Designing a nanobody against a Pseudoalteromonas globin domain

The chemical problem at this site is a mixed surface: helices expose hydrocarbon and aromatic groups beside charged and polar ones, with loops along the edges. A binder has to cover the greasy parts without stranding polar groups that give up their water. The target is a globin domain-containing protein from Pseudoalteromonas, and the binder is a nanobody. All structures and outcomes here come from computation, not experiment.

Target sequence: MSLSTAQKRLLQQNIKHLKPNFHQFTLQFHTLANKHSLHMTLPSQESINRRSYLLFCALNKVVMHLDDLKQVTPFIEYLANNLSFLNVTSQDIDNLTNAFMKTVESMQEPMSEQLKDAWQLATRLFANIVKCYLFSYSNVIPLQDNFAVRRTS

Starting nanobody: QVQLVESGGGLVQPGGSLRLSCAASGFTSDAIIIGWYRQAPGKQRELVARFIAGVIKEYADSVKGRFTISGDNAKNTVYLQMNSLKPEDTAVYYCNAKEYPSSTGRGADEYWGQGTQVTVSS

Predicted starting complex, target first:
């Protein structure tokens, strides 16, 4: 479950096409996410849209550095911390991942099967990483409680 | 049922290399942290390296630059390549996995392998 060099290249090129219309991307994502019965409280569409440039930068960083701990870990820890305050469930993450994929597809029709497969794999990998960080708080297992100091530096 | 099977331990001279393998099976989730712990006689078990969701790698400071964790998704296997081995690396090495969310919906289900002995002796 790692992205091939070709898949990374496809995603990195494709994300450049999302930049000019990322405001529309965030609006569409919010619309599709609201079609799910989420346990979490989803931020307002206006709040998400006002942050669309920052969300694009975050997405771009993830796409460029999925397996690079120096570039991804601080963002994932920040995201997990913020999600913990919203009572996010594993099903919520799956539903948000599905909404993201439908948004990417809707903004870029038609997509090649290779590009679609690359996005599906990337979003599944990111979702799994987020779940690991978000749900790692356990009284049963002695794990570090602070992901920001984890041994990758 | 989740199973973790270690292999690759043995006796090696200082400066030598070994490659440990952990064959994993039976997970129901892809949100998994799998890695290696070690326990020397009279010491507490300590984290050596872990592989978060098959993407993010973390290492104990004592092994950085000498040990490399990797995975083969097709075989559900995680490896620990141990180079420049030192006598203080002598320990039983255990494969560990944490699967999220747990069957109870809280934290992780945790699994351990049987351990494999690594001995670094001149």
């Amino acid at each position: 479950m790692s992205l091939s060099t070709a898949q990374k290249r496809l995603l990195q090129q494709n994300i450049k096409h999302l930049k000019p219309n990322f405001h529309q991307f965030t609006l569409q994502f919010h619309t599709l996410a609201n079609k799910h019965s989420l346990h979490m409280t989803l931020p307002s569409q206006e709040s998400i849209n006002r942050r669309s440039y920052l969300l694009f930068c975050a997405l771009n960083k993830v796409v460029m550095h999925l397996d690079d701990l120096k570039q991804v870990t601080p963002f994932i820890e920040y995201l997990a911390n913020n999600l913990s305050f919203l009572n996010v469930t594993s099903q919520d993450i799956d539903n948000l991942t599905n909404a993201f994929m439908k948004t990417v597809e809707s903004m870029q029709e038609p997509m090649s099967e290779q590009l679609k497969d690359a996005w599906q794999l990337a979003t599944r990998l990111f979702a799994n990483i987020v779940k690991c960080y978000l749900f790692s708080y356990s009284n049963v297992i002695p794990l570090q409680d602070n992901f920001a100091v984890r041994r990758t530096s | 049922q989740v199973q973790l099977v270690e292999s690759g331990g043995g006796l090696v001279q200082p400066g030598g290399s070994l490659r440990l393998s952990c064959a994993a099976s039976g997970f129901t989730s892809d949100a998994i942290i799998i890695g290696w712990y070690r326990q020397a006689p009279g010491k507490q078990r300590e984290l050596v390296a872990r592989f978060i969701a098959g993407v993010i790698k973390e290492y104990a400071d004592s092994v950085k630059g000498r040990f490399t964790i990797s995975g083969d998704n097709a075989k559900n296997t995680v490896y620990l390549q141990m180079n420049s081995l030192k006598p203080e690396d002598t320990a039983v090495y255990y494969c560990n996995a944490k699967e999220y969310p747990s069957s109870t919906g809280r934290g992780a289900d945790e699994y351990w392998g049987q351990g494999t002995q690594v001995t670094v002796s001149s």

Numbering is sequential along each chain, with no antibody scheme. Each candidate is made from, and compared with, the parent sequence, meaning the best design so far. Edited residues are always the nanobody's.

Candidate 1. Glu58 to Arg reverses a CDR2 charge that grazes target Tyr133. Predicted binding is much weaker. No reliable pose emerges, and so light a contact does little to explain the loss.

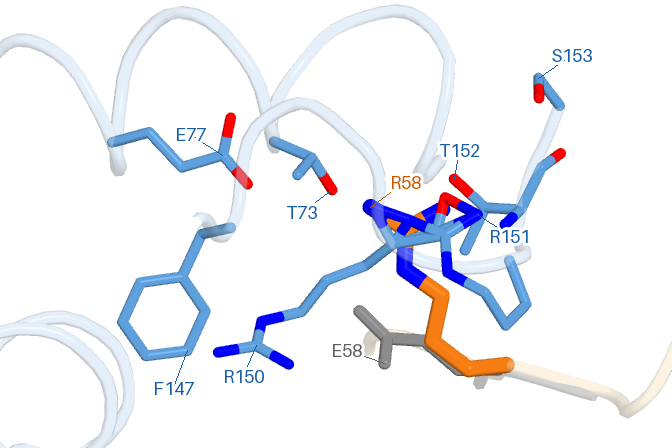
Glu58 to Arg overlaid on the parent pose near target Thr73, Glu77 and Arg150, with the old side chain gray, the new one orange and target residues blue. The close-ups each come from a single predicted structure, whose polar contacts are dashed; some don't hold up in repeat predictions, and the text doesn't count them.

Candidate 2. Ile33 to Asp replaces a CDR1 side chain resting on target Cys132. It comes out behind in the prediction, without a dependable pose. Burying a carboxylate against nonpolar cysteine is probably costly.

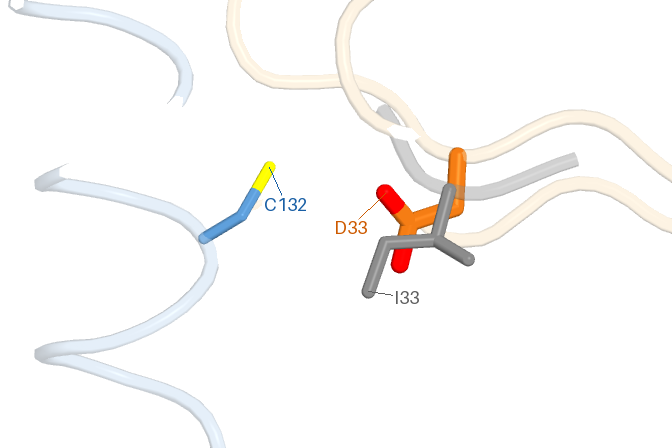
Ile33 to Asp beside target Cys132.

Candidate 3. Ile52 to Leu moves a branch point in CDR2, where isoleucine packs against target Cys132 and Tyr133. The edit is predicted to impair binding severely, and the placement becomes uncertain. Both residues are hydrophobic, so shape likely matters here.

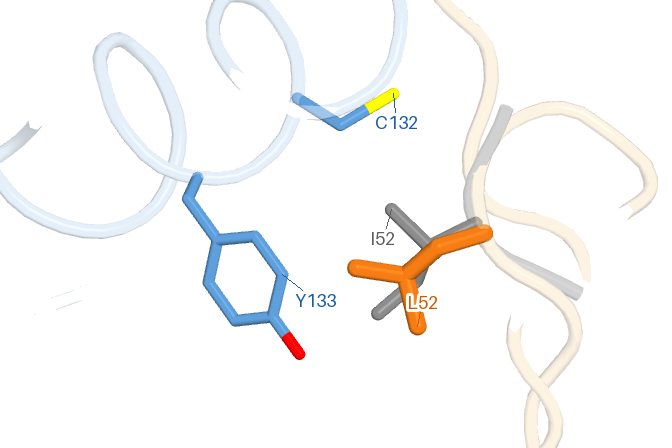
Ile52 to Leu beside target Cys132 and Tyr133.

Candidate 4. Ile32 to Tyr in CDR1 comes with Arg50 to Gln in CDR2. Ile32 brushes target Cys132, while Arg50 has no consistent partner. The pair falls far behind in the prediction. With no trustworthy pose, neither edit can be singled out.

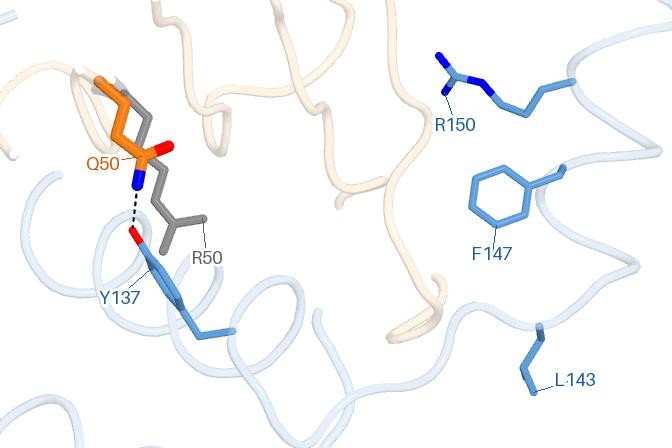
Arg50 to Gln near target Tyr137, Leu143 and Phe147.

Candidate 5. Asp30 to Leu and Glu58 to Gln remove acids from CDR1 and CDR2. Asp30 lightly touches target Met1, Arg124 and Asn128, and Glu58 skims target Tyr133. Predicted binding is far weaker, and no clear pose forms. Either acid may matter more than its faint contacts suggest.

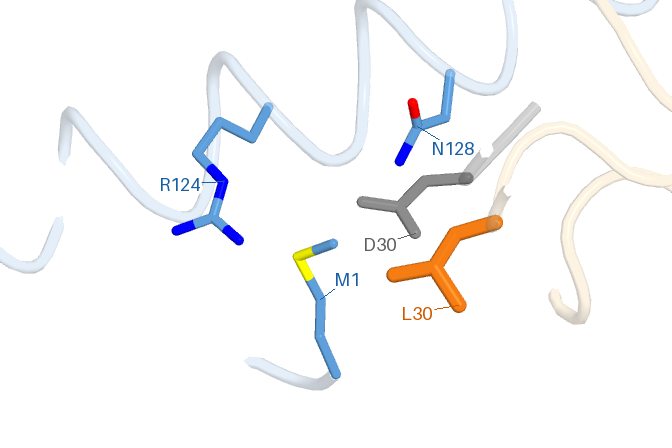
Asp30 to Leu near target Met1, Arg124 and Asn128.

Candidate 6. Ala53 to Trp in CDR2 accompanies Gly107 to Thr in CDR3. Ala53 sits against target Asn128 and Ile129, and Gly107 just reaches target Phe135 and Tyr137. This candidate comes out far behind in the prediction, with no convincing placement. Tryptophan may not fit alanine's space, though losing glycine's flexibility could also hurt.

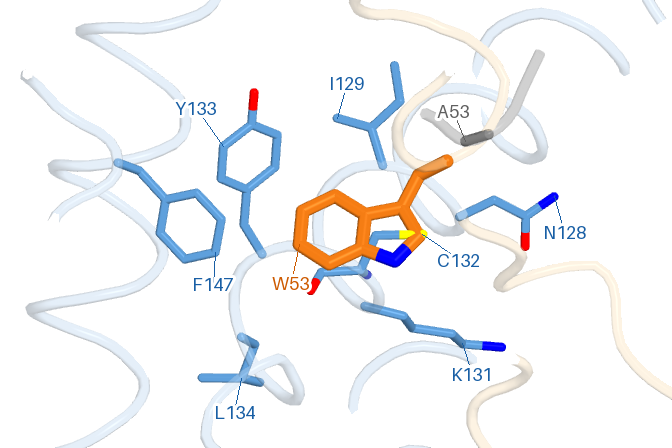
Ala53 to Trp overlaid on the parent pose near target Asn128, Ile129 and Cys132.

Candidate 7. Asp109 to Tyr changes a CDR3 residue with no lasting target contact. Predicted binding is stronger, and this becomes the parent sequence. In a shifted pose, the ring lies against target Phe147, Ala148 and Val149, plausibly covering nonpolar surface that aspartate cannot. Nanobody Pro101 stops packing against target Ser90, but Asp30 gains a salt bridge to target Arg124, Ser102 a hydrogen bond to target Asp94, and Arg106 contact with target Thr89.

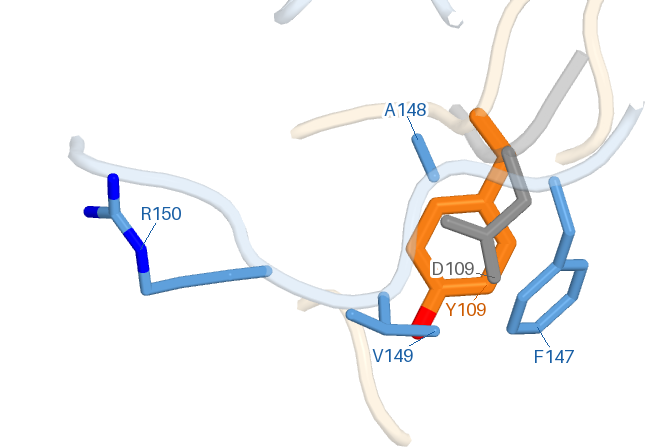
Asp109 to Tyr beside target Phe147, Ala148 and Val149.

Candidate 8. Thr104 to Pro alters a CDR3 position with no regular partner, while Tyr109 to Asp removes the ring from target Phe147, Ala148 and Val149. Together they are predicted to impair binding greatly. Neither new residue engages the target and the pose moves. Nanobody Ser102 loses target Asp94, and Arg106 loses target Thr89 and Phe135. The missing ring, a constrained loop or both may be responsible.

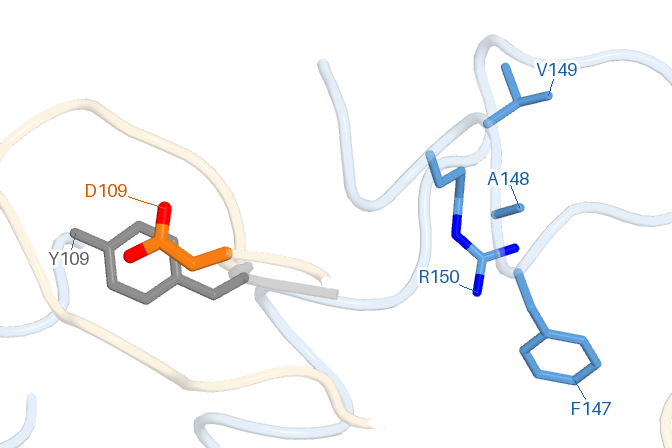
Tyr109 to Asp near target Phe147, Ala148 and Val149.

Candidate 9. Arg50 to Lys is paired with Gly105 to Pro. Arg50 now grazes target Tyr137, and Gly105 in CDR3 shares a backbone hydrogen bond with target Ser90. The pair comes out ahead in the prediction and is carried forward. Lys50 hydrogen-bonds to target Tyr137, Pro105 keeps the backbone bond while packing on target Thr89, and nanobody Arg106 bonds to the backbone of target Asn87. Proline may steady the loop, but either edit could supply the gain.

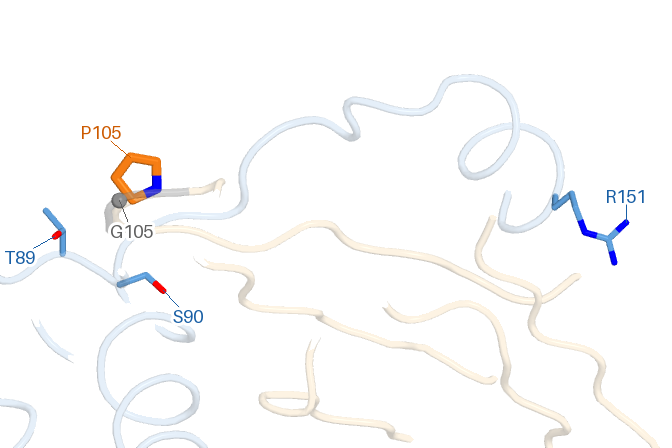
Gly105 to Pro beside target Thr89 and Ser90.

Candidate 10. Lys50 to Phe replaces the amine bonded to target Tyr137. Predicted binding is weaker. The ring finds no stable partner and the pose shifts, with nanobody Glu58 leaving target Tyr133 and the like-charged Glu77 for a salt bridge with target Lys70. That apparently fails to make up for the lost hydrogen bonds.

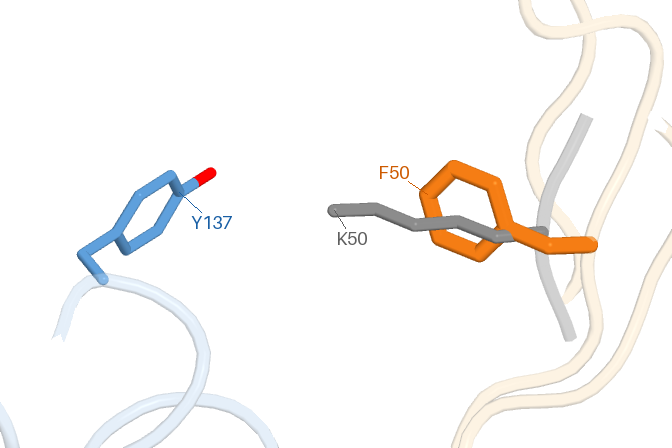
Lys50 to Phe near target Tyr137.

Candidate 11. Ile32 to Asn comes with Tyr109 to Asp. Ile32 brushes target Cys132, and Tyr109 now packs against and hydrogen-bonds to target Gln144. Predicted binding is essentially unchanged, so the parent sequence stays. Asn32 still brushes the cysteine, Asp109 has no partner, and nanobody Tyr100 leaves target Ser136. The shifted pose also separates nanobody Glu58 from target Glu77, perhaps offsetting the losses. Tyr109 thus seems dispensable in some settings.

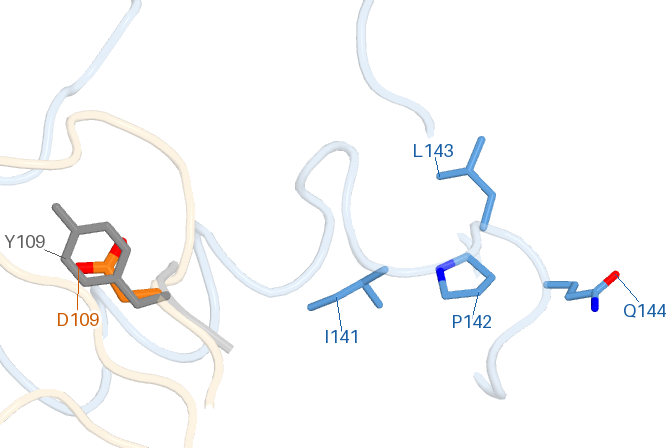
Tyr109 to Asp near target Ile141, Leu143 and Gln144.

Candidate 12. Pro101 to Tyr and Arg106 to Lys both alter CDR3. Pro101's backbone bonds to target Ser90. Arg106 hydrogen-bonds to target Asn87 and the backbones of Asn87 and Val88, and packs against Asn87, Thr89 and Phe135. In the prediction, this candidate lands far behind. The pose shifts and Tyr101 keeps its bond, but Lys106 loses the backbone bonds and Thr89. Lysine probably cannot reproduce arginine's broad bonding pattern, although replacing proline may also contribute.

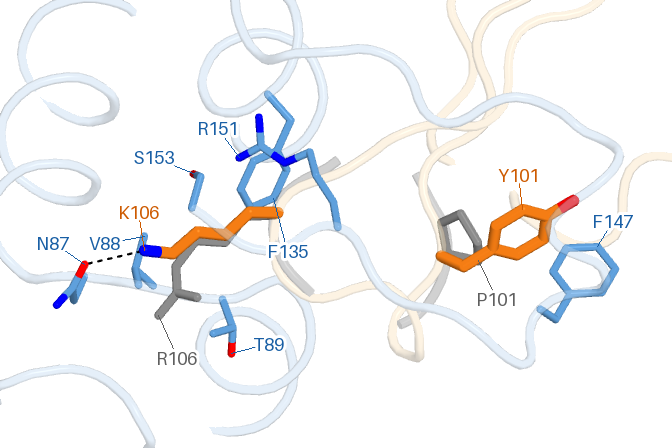
Arg106 to Lys and Pro101 to Tyr, with target Asn87, Val88, Thr89 and Phe135.

Candidate 13. Thr104 to Leu and Ala108 to Phe enlarge CDR3 side chains. Thr104 skims target Ser90, and Ala108 makes no consistent contact. The edits are predicted to improve binding, and both enter the parent sequence. Leu104 remains peripheral, while Phe108 packs against target Ser136 and Arg151. As the pose adjusts, nanobody Tyr100 and Ser102 reach target Lys131, and Tyr109 meets target Arg150. The added ring is the likelier cause, though it is not tested alone.

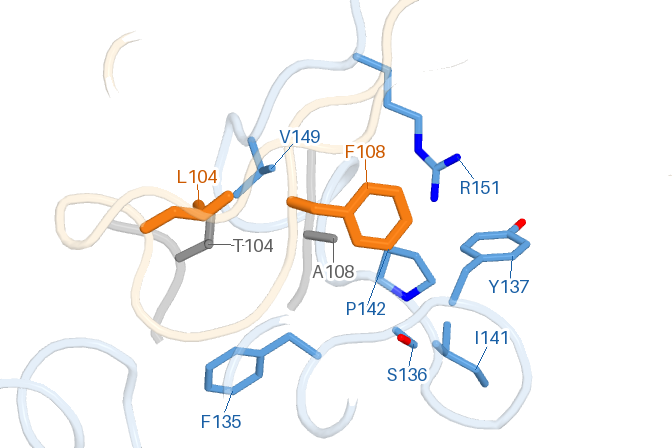
Ala108 to Phe and Thr104 to Leu, with target Phe135, Ser136 and Arg151.

Candidate 14. Tyr100 to Ser and Pro105 to Ala trim CDR3. Tyr100 covers target Lys131, Cys132 and Phe135, while Pro105 touches target Thr89 and bonds to Ser90. The prediction is about level, leaving the parent sequence in place. Ser100 retains only Phe135, Ala105 retains only the backbone bond, and the shifted loop loses target Arg150 and Arg151. The contacts do not explain this tolerance.

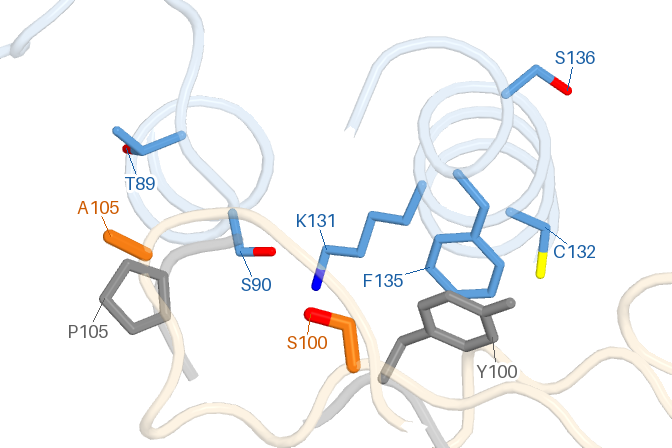
Tyr100 to Ser and Pro105 to Ala, with target Thr89, Ser90, Lys131, Cys132 and Phe135.

Candidate 15. Tyr100 to Asp and Phe108 to Arg exchange rings for charges. Tyr100 lies on target Lys131, Cys132 and Phe135, and Phe108 on target Ser136 and Arg151. Predicted binding drops sharply. In the altered pose, Asp100 bonds to target Ser90, Arg108 has no partner, and nanobody Ser102 and Pro105 lose side-chain contacts. Since serine at 100 is tolerated, the new charges or the loss of Phe108 are likelier culprits than the missing tyrosine alone.

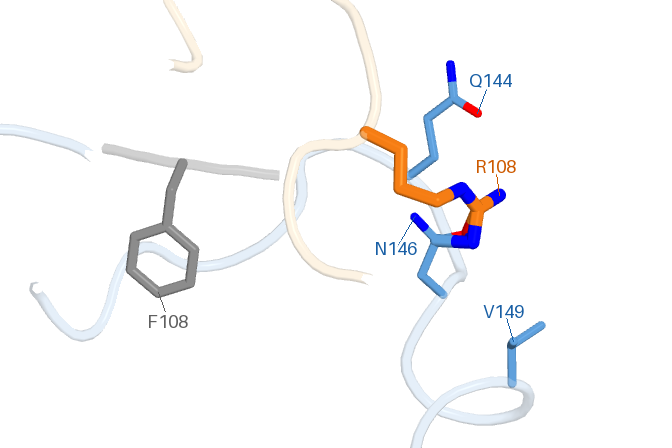
Phe108 to Arg, with the parent overlaid on the new pose, near target Gln144, Asn146 and Val149.

Candidate 16. Ser102 to Asn joins Tyr111 to Phe in CDR3. Ser102 hydrogen-bonds to target Asp94 and Lys131, whereas Tyr111 has no regular contact. Predicted binding holds steady, and neither edit is kept. Asn102 preserves both partners and adds target Ser90, while Phe111 stays unengaged. Lost contacts with target Arg150 and Arg151 may cancel any gain.

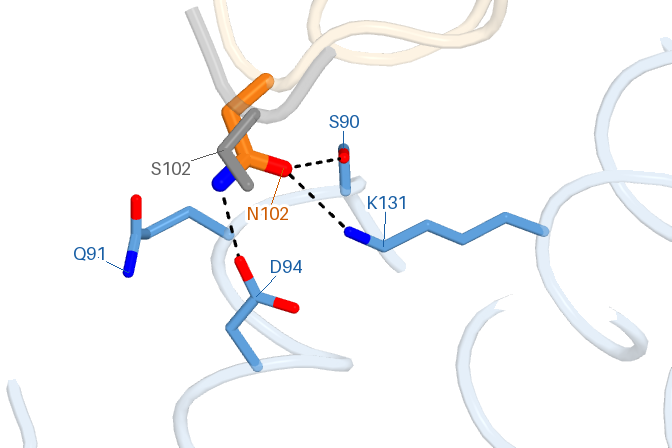
Ser102 to Asn among target Ser90, Asp94 and Lys131.

Candidate 17. Asp30 to His is combined with Tyr109 to Lys. Asp30 touches target Met1 and forms a salt bridge with Arg124, while Tyr109 rests on target Arg150. The pair is predicted to impair binding heavily, and no reliable pose remains. Breaking the salt bridge or placing lysine near arginine could each contribute.

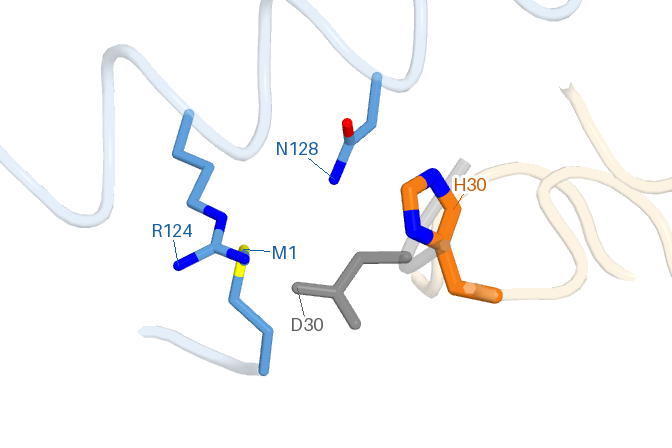
Asp30 to His overlaid on the parent pose near target Met1, Arg124 and Asn128.

The best design overall is candidate 13, carrying Arg50 to Lys, Thr104 to Leu, Gly105 to Pro, Ala108 to Phe and Asp109 to Tyr. Its interface is confidently modelled, and its predicted binding is far stronger than the starting nanobody's.

Final nanobody: QVQLVESGGGLVQPGGSLRLSCAASGFTSDAIIIGWYRQAPGKQRELVAKFIAGVIKEYADSVKGRFTISGDNAKNTVYLQMNSLKPEDTAVYYCNAKEYPSSLPRGFYEYWGQGTQVTVSS

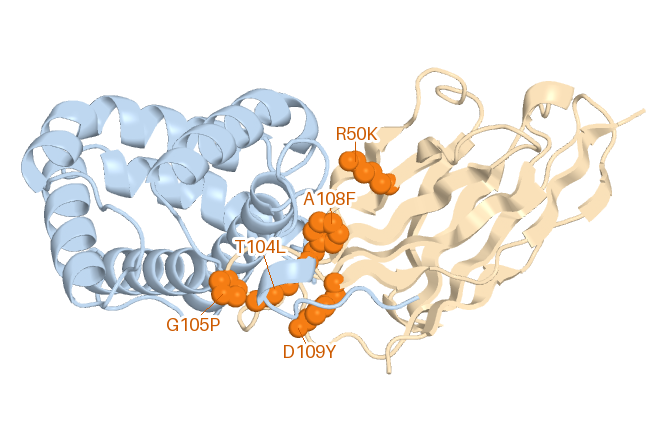
The final complex, with the target pale blue, the nanobody pale orange and side chains that differ from the start as orange spheres.

The predictions favor a closely fitted nonpolar core. Nanobody Ala31, Ile33, Ile52, Ala53, Val55 and Ile56 cover the target helix from Leu125 to Tyr133, along with target Leu69. Avoid an acid at 33, leucine at 52 and probably bulk at 53.

Around that core, they favor specific polar partners: nanobody Asp30 for target Arg124, Glu58 for target Tyr133, serine or asparagine at 102 for target Asp94 and Lys131, and Arg106 for the target backbone at Asn87 and Val88. Lysine is preferred to phenylalanine at nanobody position 50.

Aromatic residues at nanobody positions 108 and 109 appear to suit the target's tail near Arg150 and Arg151, although those contacts vary with the pose, and positions 100 and 105 tolerate smaller neutral residues. Replacing Asp30, Glu58 or Arg106, or making position 108 or 109 positive, accompanies large predicted losses, though most of that evidence comes from paired edits.